Q: What chemical problem does this site pose?

A: The target, a helix-hairpin-helix domain-containing protein from Oceanospirillum sediminis, offers a helix and adjoining loops where acidic, basic and nonpolar side chains sit close together. A binder must cover this mixed surface without stranding its charges. All structures and outcomes here are computed, not measured.

Q: These are the starting sequences.

Target: MWLILSCLLLSSGGALAETGPDQPKTEETQQSVATQTISINSATVNQLTLLKGIGIKKAERIVQYRTEHGPFKTLEAVTAVKGISLRIINQNREELTL

Antibody Fv: VH: QVQLQESGPGLVKPSETLSLTCAVSGYSISSMSYLGWIRQPPGKGLEWIGSIFSSGSTYYNPSLKSRVTISVDTSKNQFSLKLSSVTAADTAVYYCAGLSEESLYKYNWGQGTLVTVSS VL: QSVLTQPPSVSAAPGQKVTISCSGSSSNIGIFDVSWYQQLPGTAPKRLIYDDEPADSGIPDRFSGSKSGTSATLGITGLQTGDEADYYCGTLDSNENRVFGGGTKLEIK

In silico complex, binder last:
């Protein structure tokens, strides 16, 4: 069990329901929206569409490619997918992981 | 040239485990991104059995998954299929197939081996 | 019953053109690109087409693939007697399982 890094609200003062950006990664619905990274090798189509420049068709092609060809070894390798440029990868680099 | 070759018993009794090995030559199996098994009953179409990726993750056809295990032995440059509790419906030509990291779309297929399930 | 539906056979004369259809649904071809496989008599299948591109540099350009909606088509022009084979379409379903058509026997007459 991991504590959400102690950044959870503890104050009894009023509107103290705090979900700041330093809150640990949990599997809450709120956390899925604020997730720091999206794994290119395990993300769902819906999760992949959260990336800039990646709509439903590009996300479907990413999923198909890794399912038929195996996981990507680098983020740059994702450019093998039709319609995915290095510019798109670079726009999302802080949100992407393998 | 990457070559794949199936081996194993051609006759298996009902209720026993079908066990096949695919030997990879001309390329290191640890550098293949995808390895899989496909079967074809005599005179019929293709059926995907399952896959194993370079990550170690396995994916199985849901109709078979309770009976299937696919594994890799990198020291022997081989991967294998075990299909338990076989019946006559499992009689088929079994193919192994794989993709190297250097080949975007070209699967390398073994020649296939017929496995007959019969008493 | 194959998930993807293909005609059992087609025939054409040498030099002619033929198309082979593959019918699926919104849960497979409607989502994912289609591959085409050739199985020559007595041999293992080989992948010819991935979506609309040859799967290997050695694949003749007289083989072509396309899809529209939930159906895909393999086109073969300039038919040669060596093209006589079984042809399969394949793709993923919505659960990412690999699915194939039942196969089409091409006869060159």
């Amino acid at each position: 069990m991991w504590l959400i890094l102690s950044c959870l609200l503890l104050s009894s003062g009023g509107a103290l329901a705090e979900t700041g950006p330093d809150q640990p990664k949990t599997e809450e619905t709120q956390q899925s929206v604020a997730t720091q990274t999206i794994s290119i090798n395990s993300a769902t189509v819906n999760q992949l569409t959260l990336l800039k420049g990646i709509g439903i068709k590009k996300a479907e092609r990413i999923v198909q490619y890794r399912t038929e060809h195996g996981p990507f070894k680098t983020l740059e390798a994702v450019t093998a997918v039709k319609g995915i440029s290095l510019r798109i990868i670079n726009q999302n680099r802080e949100e992407l992981t393998l | 040239q990457v070559q794949l070759q199936e081996s194993g018993p051609g006759l298996v009794k009902p209720s026993e485990t079908l066990s096949l090995t695919c030997a990879v030559s001309g390329y290191s199996i640890s550098s293949m991104s995808y390895l899989g098994w496909i079967r074809q009953p005599p005179g019929k179409g293709l059926e995907w059995i399952g896959s194993i990726f370079s990550s170690g993750s396995t994916y199985y056809n849901p109709s078979l998954k309770s009976r299937v295990t696919i594994s890799v032995d990198t020291s022997k440059n081989q991967f294998s299929l075990k299909l338990s509790s076989v019946t006559a419906a499992d009689t088929a030509v079994y193919y192994c197939a794989g993709l190297s990291e250097e080949s975007l779309y070209k699967y390398n297929w073994g020649q296939g081996t017929l496995v007959t399930v019969s008493s | 019953q194959s998930v993807l539906t293909q005609p059992p056979s087609v025939s054409a004369a040498p030099g002619q053109k033929v198309t082979i259809s593959c019918s699926g649904s919104s849960s497979n071809i409607g989502i994912f690109d289609v591959s085409w496989y050739q199985q020559l008599p007595g041999t293992a299948p080989k992948r010819l087409i991935y979506d609309d591109e040859p799967a290997d540099s050695g694949i003749p350009d007289r083989f072509s693939g396309s899809k529209s909606g939930t159906s895909a088509t393999l086109g073969i022009t300039g038919l040669q007697t060596g093209d006589e084979a079984d042809y399969y379409c394949g793709t993923l379903d919505s659960n990412e399982n690999r699915v194939f058509g039942g196969g089409t026997k091409l006869e060159i007459k």

How are residues labelled?

A: Numbering is sequential along each chain, not by an antibody scheme. Binder residues carry VH or VL; all others are the target's.

Q: Would the candidate VH S55W + VL D33G + VL E96Q be worth keeping?

A: Yes, predicted binding improves, making it the running best. VH W55 rests on P71, which serine only grazed. VL G33 gives up salt bridges to K57 and R61 but keeps the backbone hydrogen bond to Q64, and VL Q96 retains the glutamate's contacts with V63 and T67. Framework VL R47 gains a salt bridge to E68, while VL I31, VL Y50 and VL D51 lose polar contacts. No single mutation can be credited.

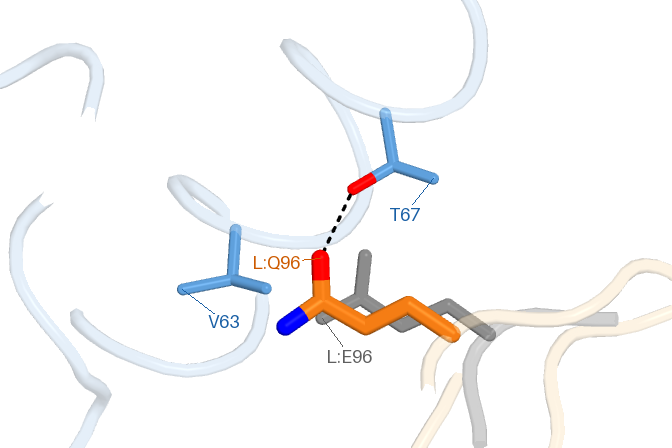
VL E96Q beside V63 and T67, with the old side chain gray, the new one orange and target residues blue. Each close-up shows one of several predicted models, with close polar atoms joined by dashes; the text follows the consensus of the predictions, so the two can differ.

Q: VH L99G: good idea or bad?

A: Bad; predicted binding drops sharply, and no reliable pose emerges. This CDR-H3 leucine lies against H69, and glycine probably leaves a cavity and a looser loop.

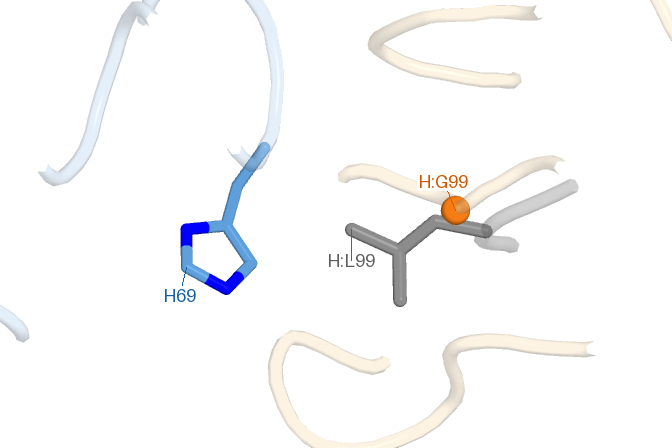
VH L99G near H69, overlaid on the earlier pose.

Q: Is VH S33K + VH L99M a better binder than the running best?

A: Yes, it is predicted to be, and both mutations stay. In CDR-H1, VH K33 trades serine's hydrogen bond to the H69 backbone for one to Y65, and lies along H69. VH M99 preserves the nonpolar cover on H69. VL R98 gains a salt bridge to E68, while VH F53 leaves T67. Lysine's reach may help, but the two mutations are not separated.

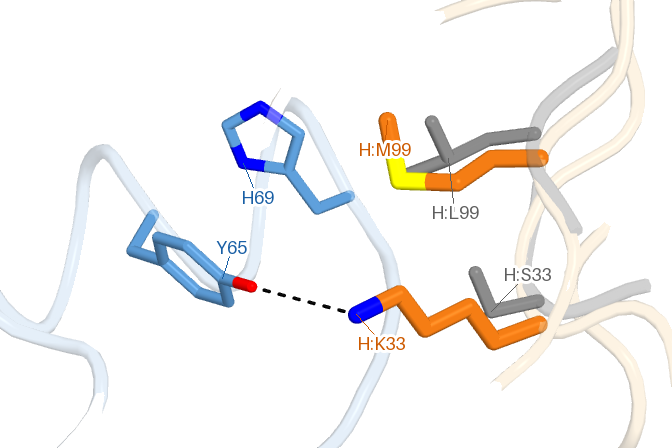
VH S33K + VH L99M with Y65 and H69.

Q: Can I order VH Y34T without worrying about losing binding?

A: Yes, binding is expected to improve, and this becomes the running best. The tyrosine pressed against E68 and H69; threonine still touches H69 and hydrogen-bonds to its backbone. VH F53 now reaches E68 and H69, and VH Y59 reaches T67, though VH K33 slips off H69. The smaller residue seems to let its neighbours close in.

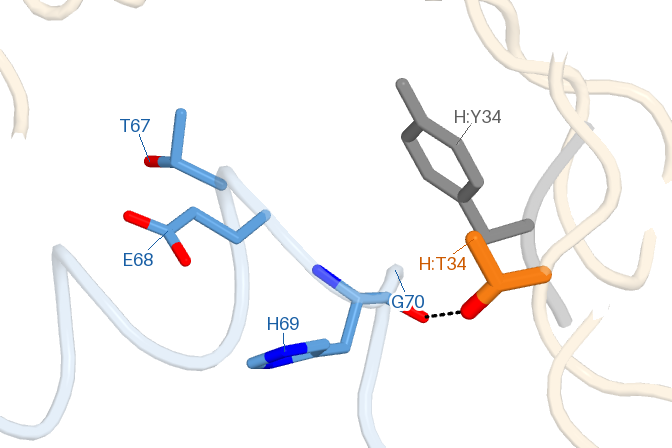
VH Y34T with T67, E68, H69 and G70.

Q: Is VL L92I an upgrade or a downgrade?

A: A predicted downgrade. Both isomers contact Q64, T67 and E68 from CDR-L3, but the surroundings shift: VL Q96 moves its packing from V63 to T67, VH Y59 loses T67, and VL R98 gains a hydrogen bond to the E68 backbone. Isoleucine's branch near the backbone may fit less well, though the contacts offer no clear cause.

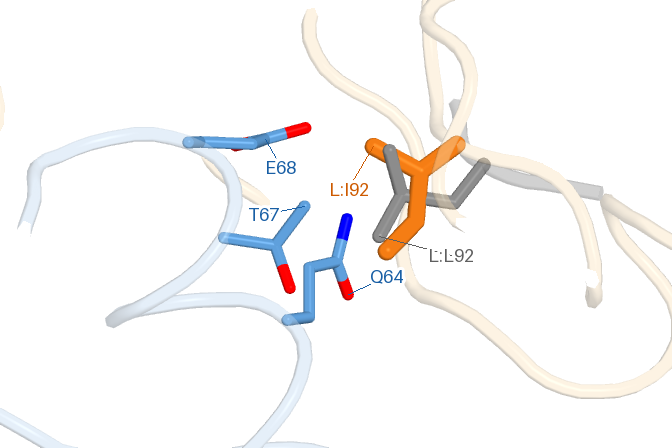
VL L92I against Q64, T67 and E68.

Q: Would VL I31L + VL L92F bind any differently from the running best?

A: Yes, far more weakly in the prediction, with no dependable placement. VL I31 normally rests on E60, and VL L92 on the helix around T67. A phenyl ring could crowd that helix, but either mutation may be responsible.

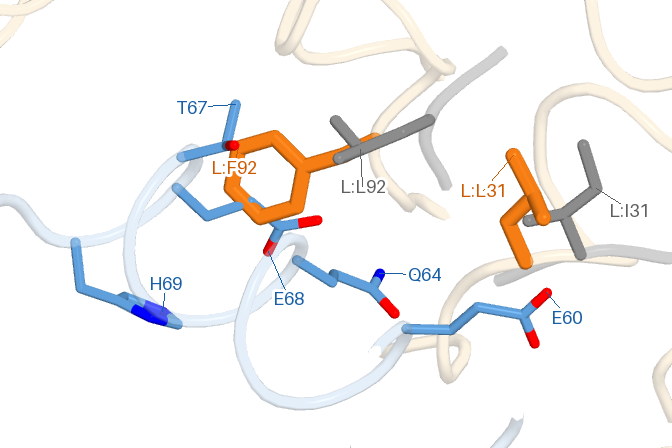
VL I31L + VL L92F on the earlier pose, near E60, Q64, T67, E68 and H69.

Q: Would VL I31D be worth adopting?

A: No, predicted binding declines steeply and the pose becomes uncertain. Aspartate removes a nonpolar contact in CDR-L1 and would put a negative charge beside E60, plausibly repelling it.

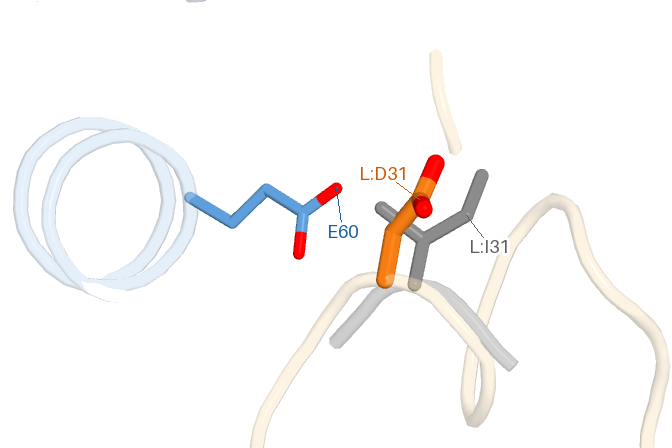
VL I31D near E60, superimposed on the earlier pose.

Q: Good idea or bad: VH E101Q + VL R98K?

A: Bad; modelled affinity drops. VH Q101 only brushes K73, where glutamate formed a salt bridge. VL K98 still touches E68 but loses arginine's salt bridge, so keeping the charge does not preserve the pairing. Either loss could explain the decline.

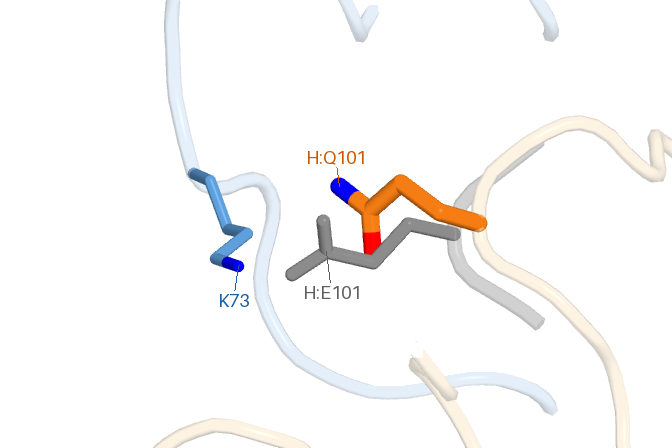
VH E101Q beside K73.

Q: Does VL Y50S make a better binder than the running best?

A: No, a far poorer one by prediction, with no settled pose. This framework tyrosine lies against Y65 and H69, and serine is probably too small to replace its ring.

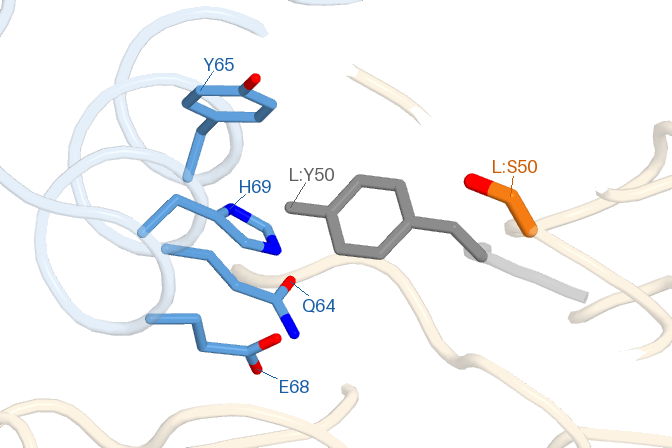
VL Y50S over the earlier pose, with Q64, Y65, E68 and H69.

Q: Can I order VL D52E + VL T91N + VL Q96N without risking binding?

A: No, binding is expected to fall heavily, and the complex cannot be modelled with confidence. In the running best, VL D52 pairs with K82, VL T91 skims Q64 and E68, and VL Q96 touches V63 and hydrogen-bonds to T67. Lengthening the acid or shortening the amide could misalign these contacts; the culprit is unresolved.

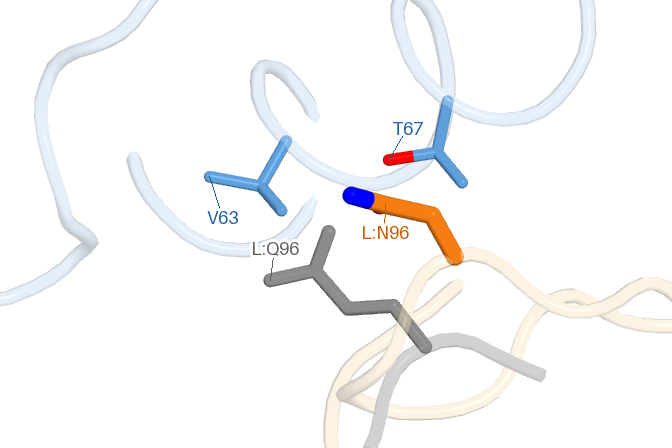
VL Q96N near V63 and T67, placed on the earlier pose.

Q: Upgrade or downgrade: VH S54L + VH Y105S + VL F32N?

A: A large predicted downgrade, without a trustworthy pose. It removes the VH Y105 ring from Y65 and the VL F32 ring from E60 and Q64, and adds bulk where VH S54 grazes P71 and K73. Lost aromatic packing is a plausible but unisolated cause.

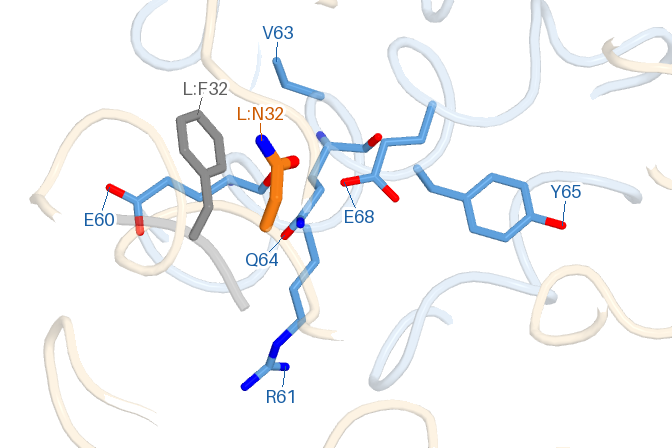
VL F32N on the earlier pose, among E60, R61, V63, Q64, Y65 and E68.

Q: Would VH F53D change binding?

A: Yes, it is predicted to be much weaker, with no convincing docking. This CDR-H2 phenylalanine covers E68, H69, G70 and P71, where the helix turns into a loop. Aspartate likely sacrifices that cover while bringing like charge toward E68.

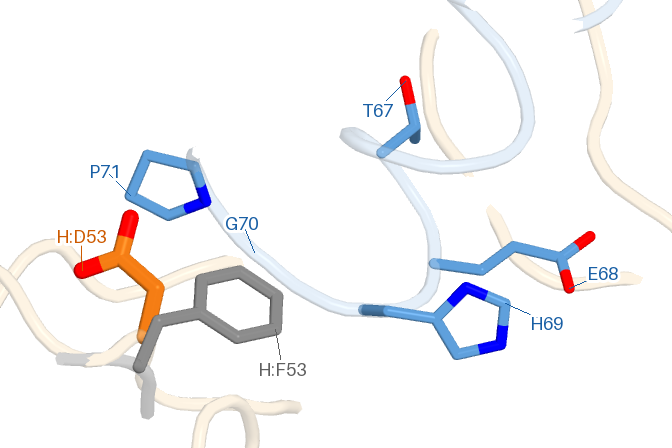
VH F53D overlaid on the earlier pose, with target residues T67 through P71.

Q: Would VH S100N + VL F32W be worth keeping?

A: Yes, predicted binding improves, and the pair joins the running best. VL W32 keeps E60 and Q64 and extends to V63. VL R98 adds a hydrogen bond to the E68 backbone, while VL Q96 loses V63 and VH Y59 loses T67. The broader ring is an appealing explanation, since neither residue at VH 100 contacts the target steadily, but asparagine could act through loop shape.

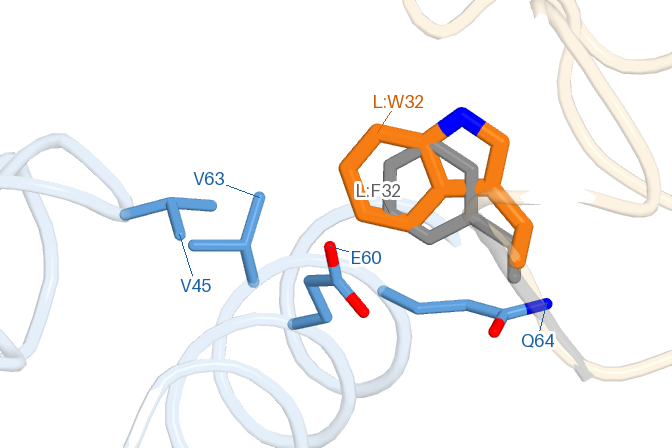
VL F32W with V45, E60, V63 and Q64.

Q: Is VH S30F a good idea or a bad one?

A: Neither; predicted binding holds about steady, so serine stays. It only skims K73, and phenylalanine finds no lasting partner.

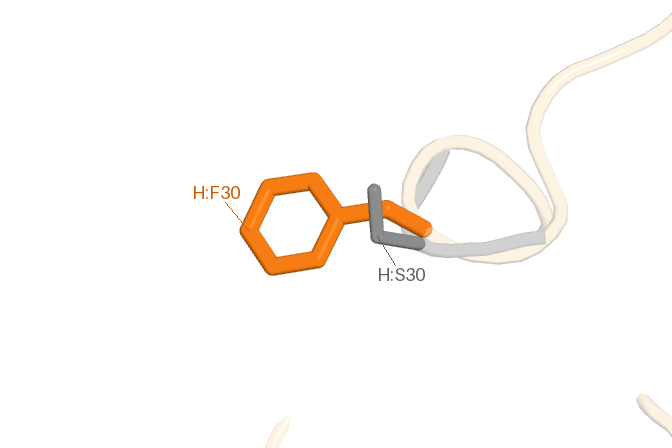
VH S30F, with no target residue close enough to draw.

Q: Is VH L104F + VH Y105R + VL L92I better than the running best?

A: No, it is predicted to be far poorer, and its placement is unreliable. VH L104 touches A80 and hydrogen-bonds through its backbone to Y65, on which VH Y105 rests. Extra bulk and charge may disturb this CDR-H3 patch, and VL L92I was already unfavourable alone.

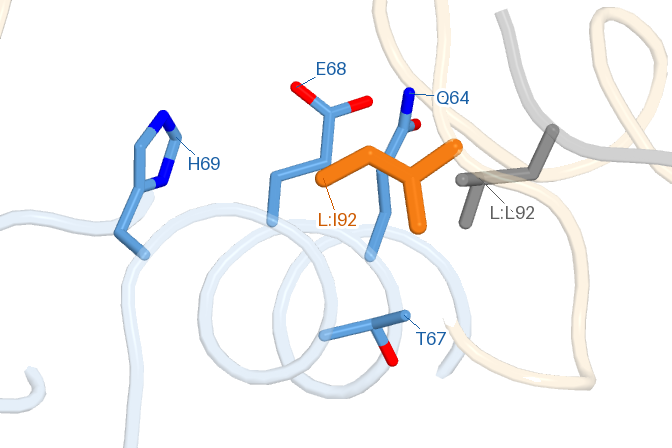
VL L92I set on the earlier pose, near Q64, T67, E68 and H69.

Q: Can I safely order VH K33P + VL G33D + VL Q96E?

A: No, expect a large loss of binding, with no credible pose. Proline cannot make the hydrogen bond from VH K33 to Y65 and may distort the loop. The VL mutations restore starting acids at positions that bond to Q64 and T67. Those acids were compatible with the starting pose, which casts suspicion on proline without proving it.

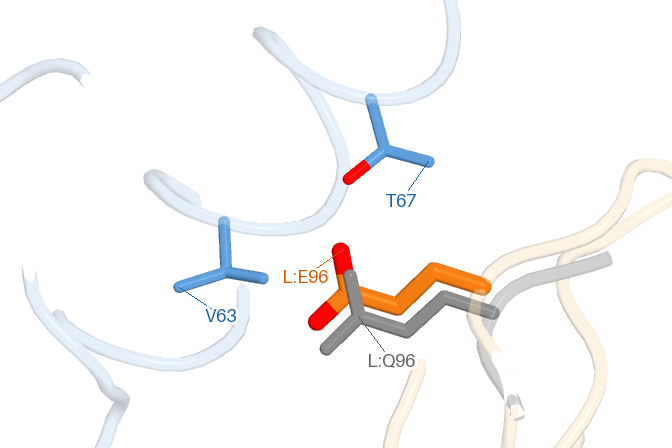
VL Q96E near V63 and T67, mapped onto the earlier pose.

Q: Is VL D51S + VL D52V + VL E53P an upgrade or a downgrade?

A: A severe predicted downgrade, leaving the pose undetermined. CDR-L2 loses the VL D52 salt bridge to K82, along with VL D51 and VL E53, which graze R61 and K82 respectively. Lost attraction or a proline-bent backbone could be responsible.

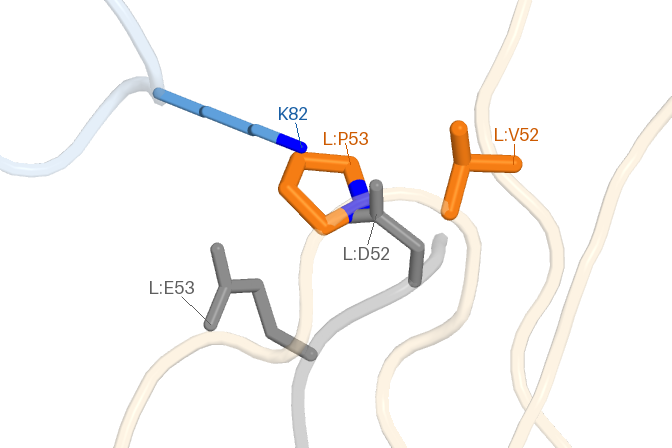
VL D52V + VL E53P near K82, shown on the earlier pose.

Q: Which design is best overall?

A: The one carrying VH S33K + Y34T + S55W + L99M + S100N and VL F32W + D33G + E96Q. It is predicted to bind far better than the start, with a confidently modelled interface.

Final design: VH: QVQLQESGPGLVKPSETLSLTCAVSGYSISSMKTLGWIRQPPGKGLEWIGSIFSWGSTYYNPSLKSRVTISVDTSKNQFSLKLSSVTAADTAVYYCAGMNEESLYKYNWGQGTLVTVSS VL: QSVLTQPPSVSAAPGQKVTISCSGSSSNIGIWGVSWYQQLPGTAPKRLIYDDEPADSGIPDRFSGSKSGTSATLGITGLQTGDEADYYCGTLDSNQNRVFGGGTKLEIK

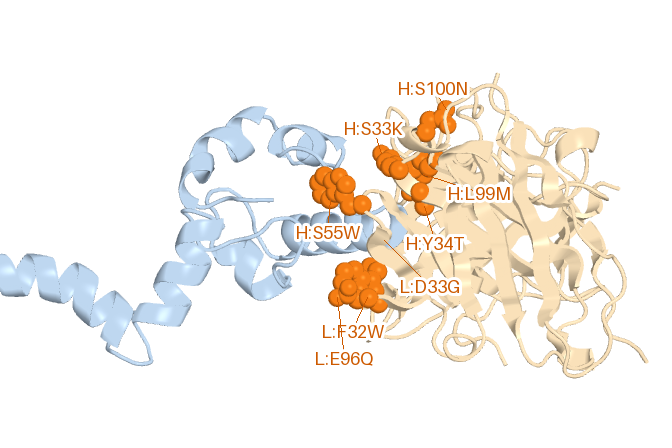
The final complex, with the target pale blue, the binder pale orange and mutated side chains as orange spheres.

Q: What does this target want from a binder?

A: The predictions favor close packing around Y65, H69 and P71: aromatics at VH 53 and VL 50, leucine or methionine at VH 99, and a small hydrogen-bonding threonine at VH 34. Along the helix, they favor isoleucine over aspartate at VL 31 and leucine over isoleucine at VL 92.

Evidence from combined mutations supports tryptophans at VL 32 and VH 55, lysine at VH 33, and retaining VH L104 and VH Y105. It also supports keeping the charge pairs VH E101 with K73, VL D52 with K82, and VL R98 with E68, which VL R47 shares. The starting salt bridges to K57 and R61 appear dispensable.

The predictions argue against stripping side chains from around H69 or placing acids beside E60 and E68, and show no benefit from bulk that cannot reach the target.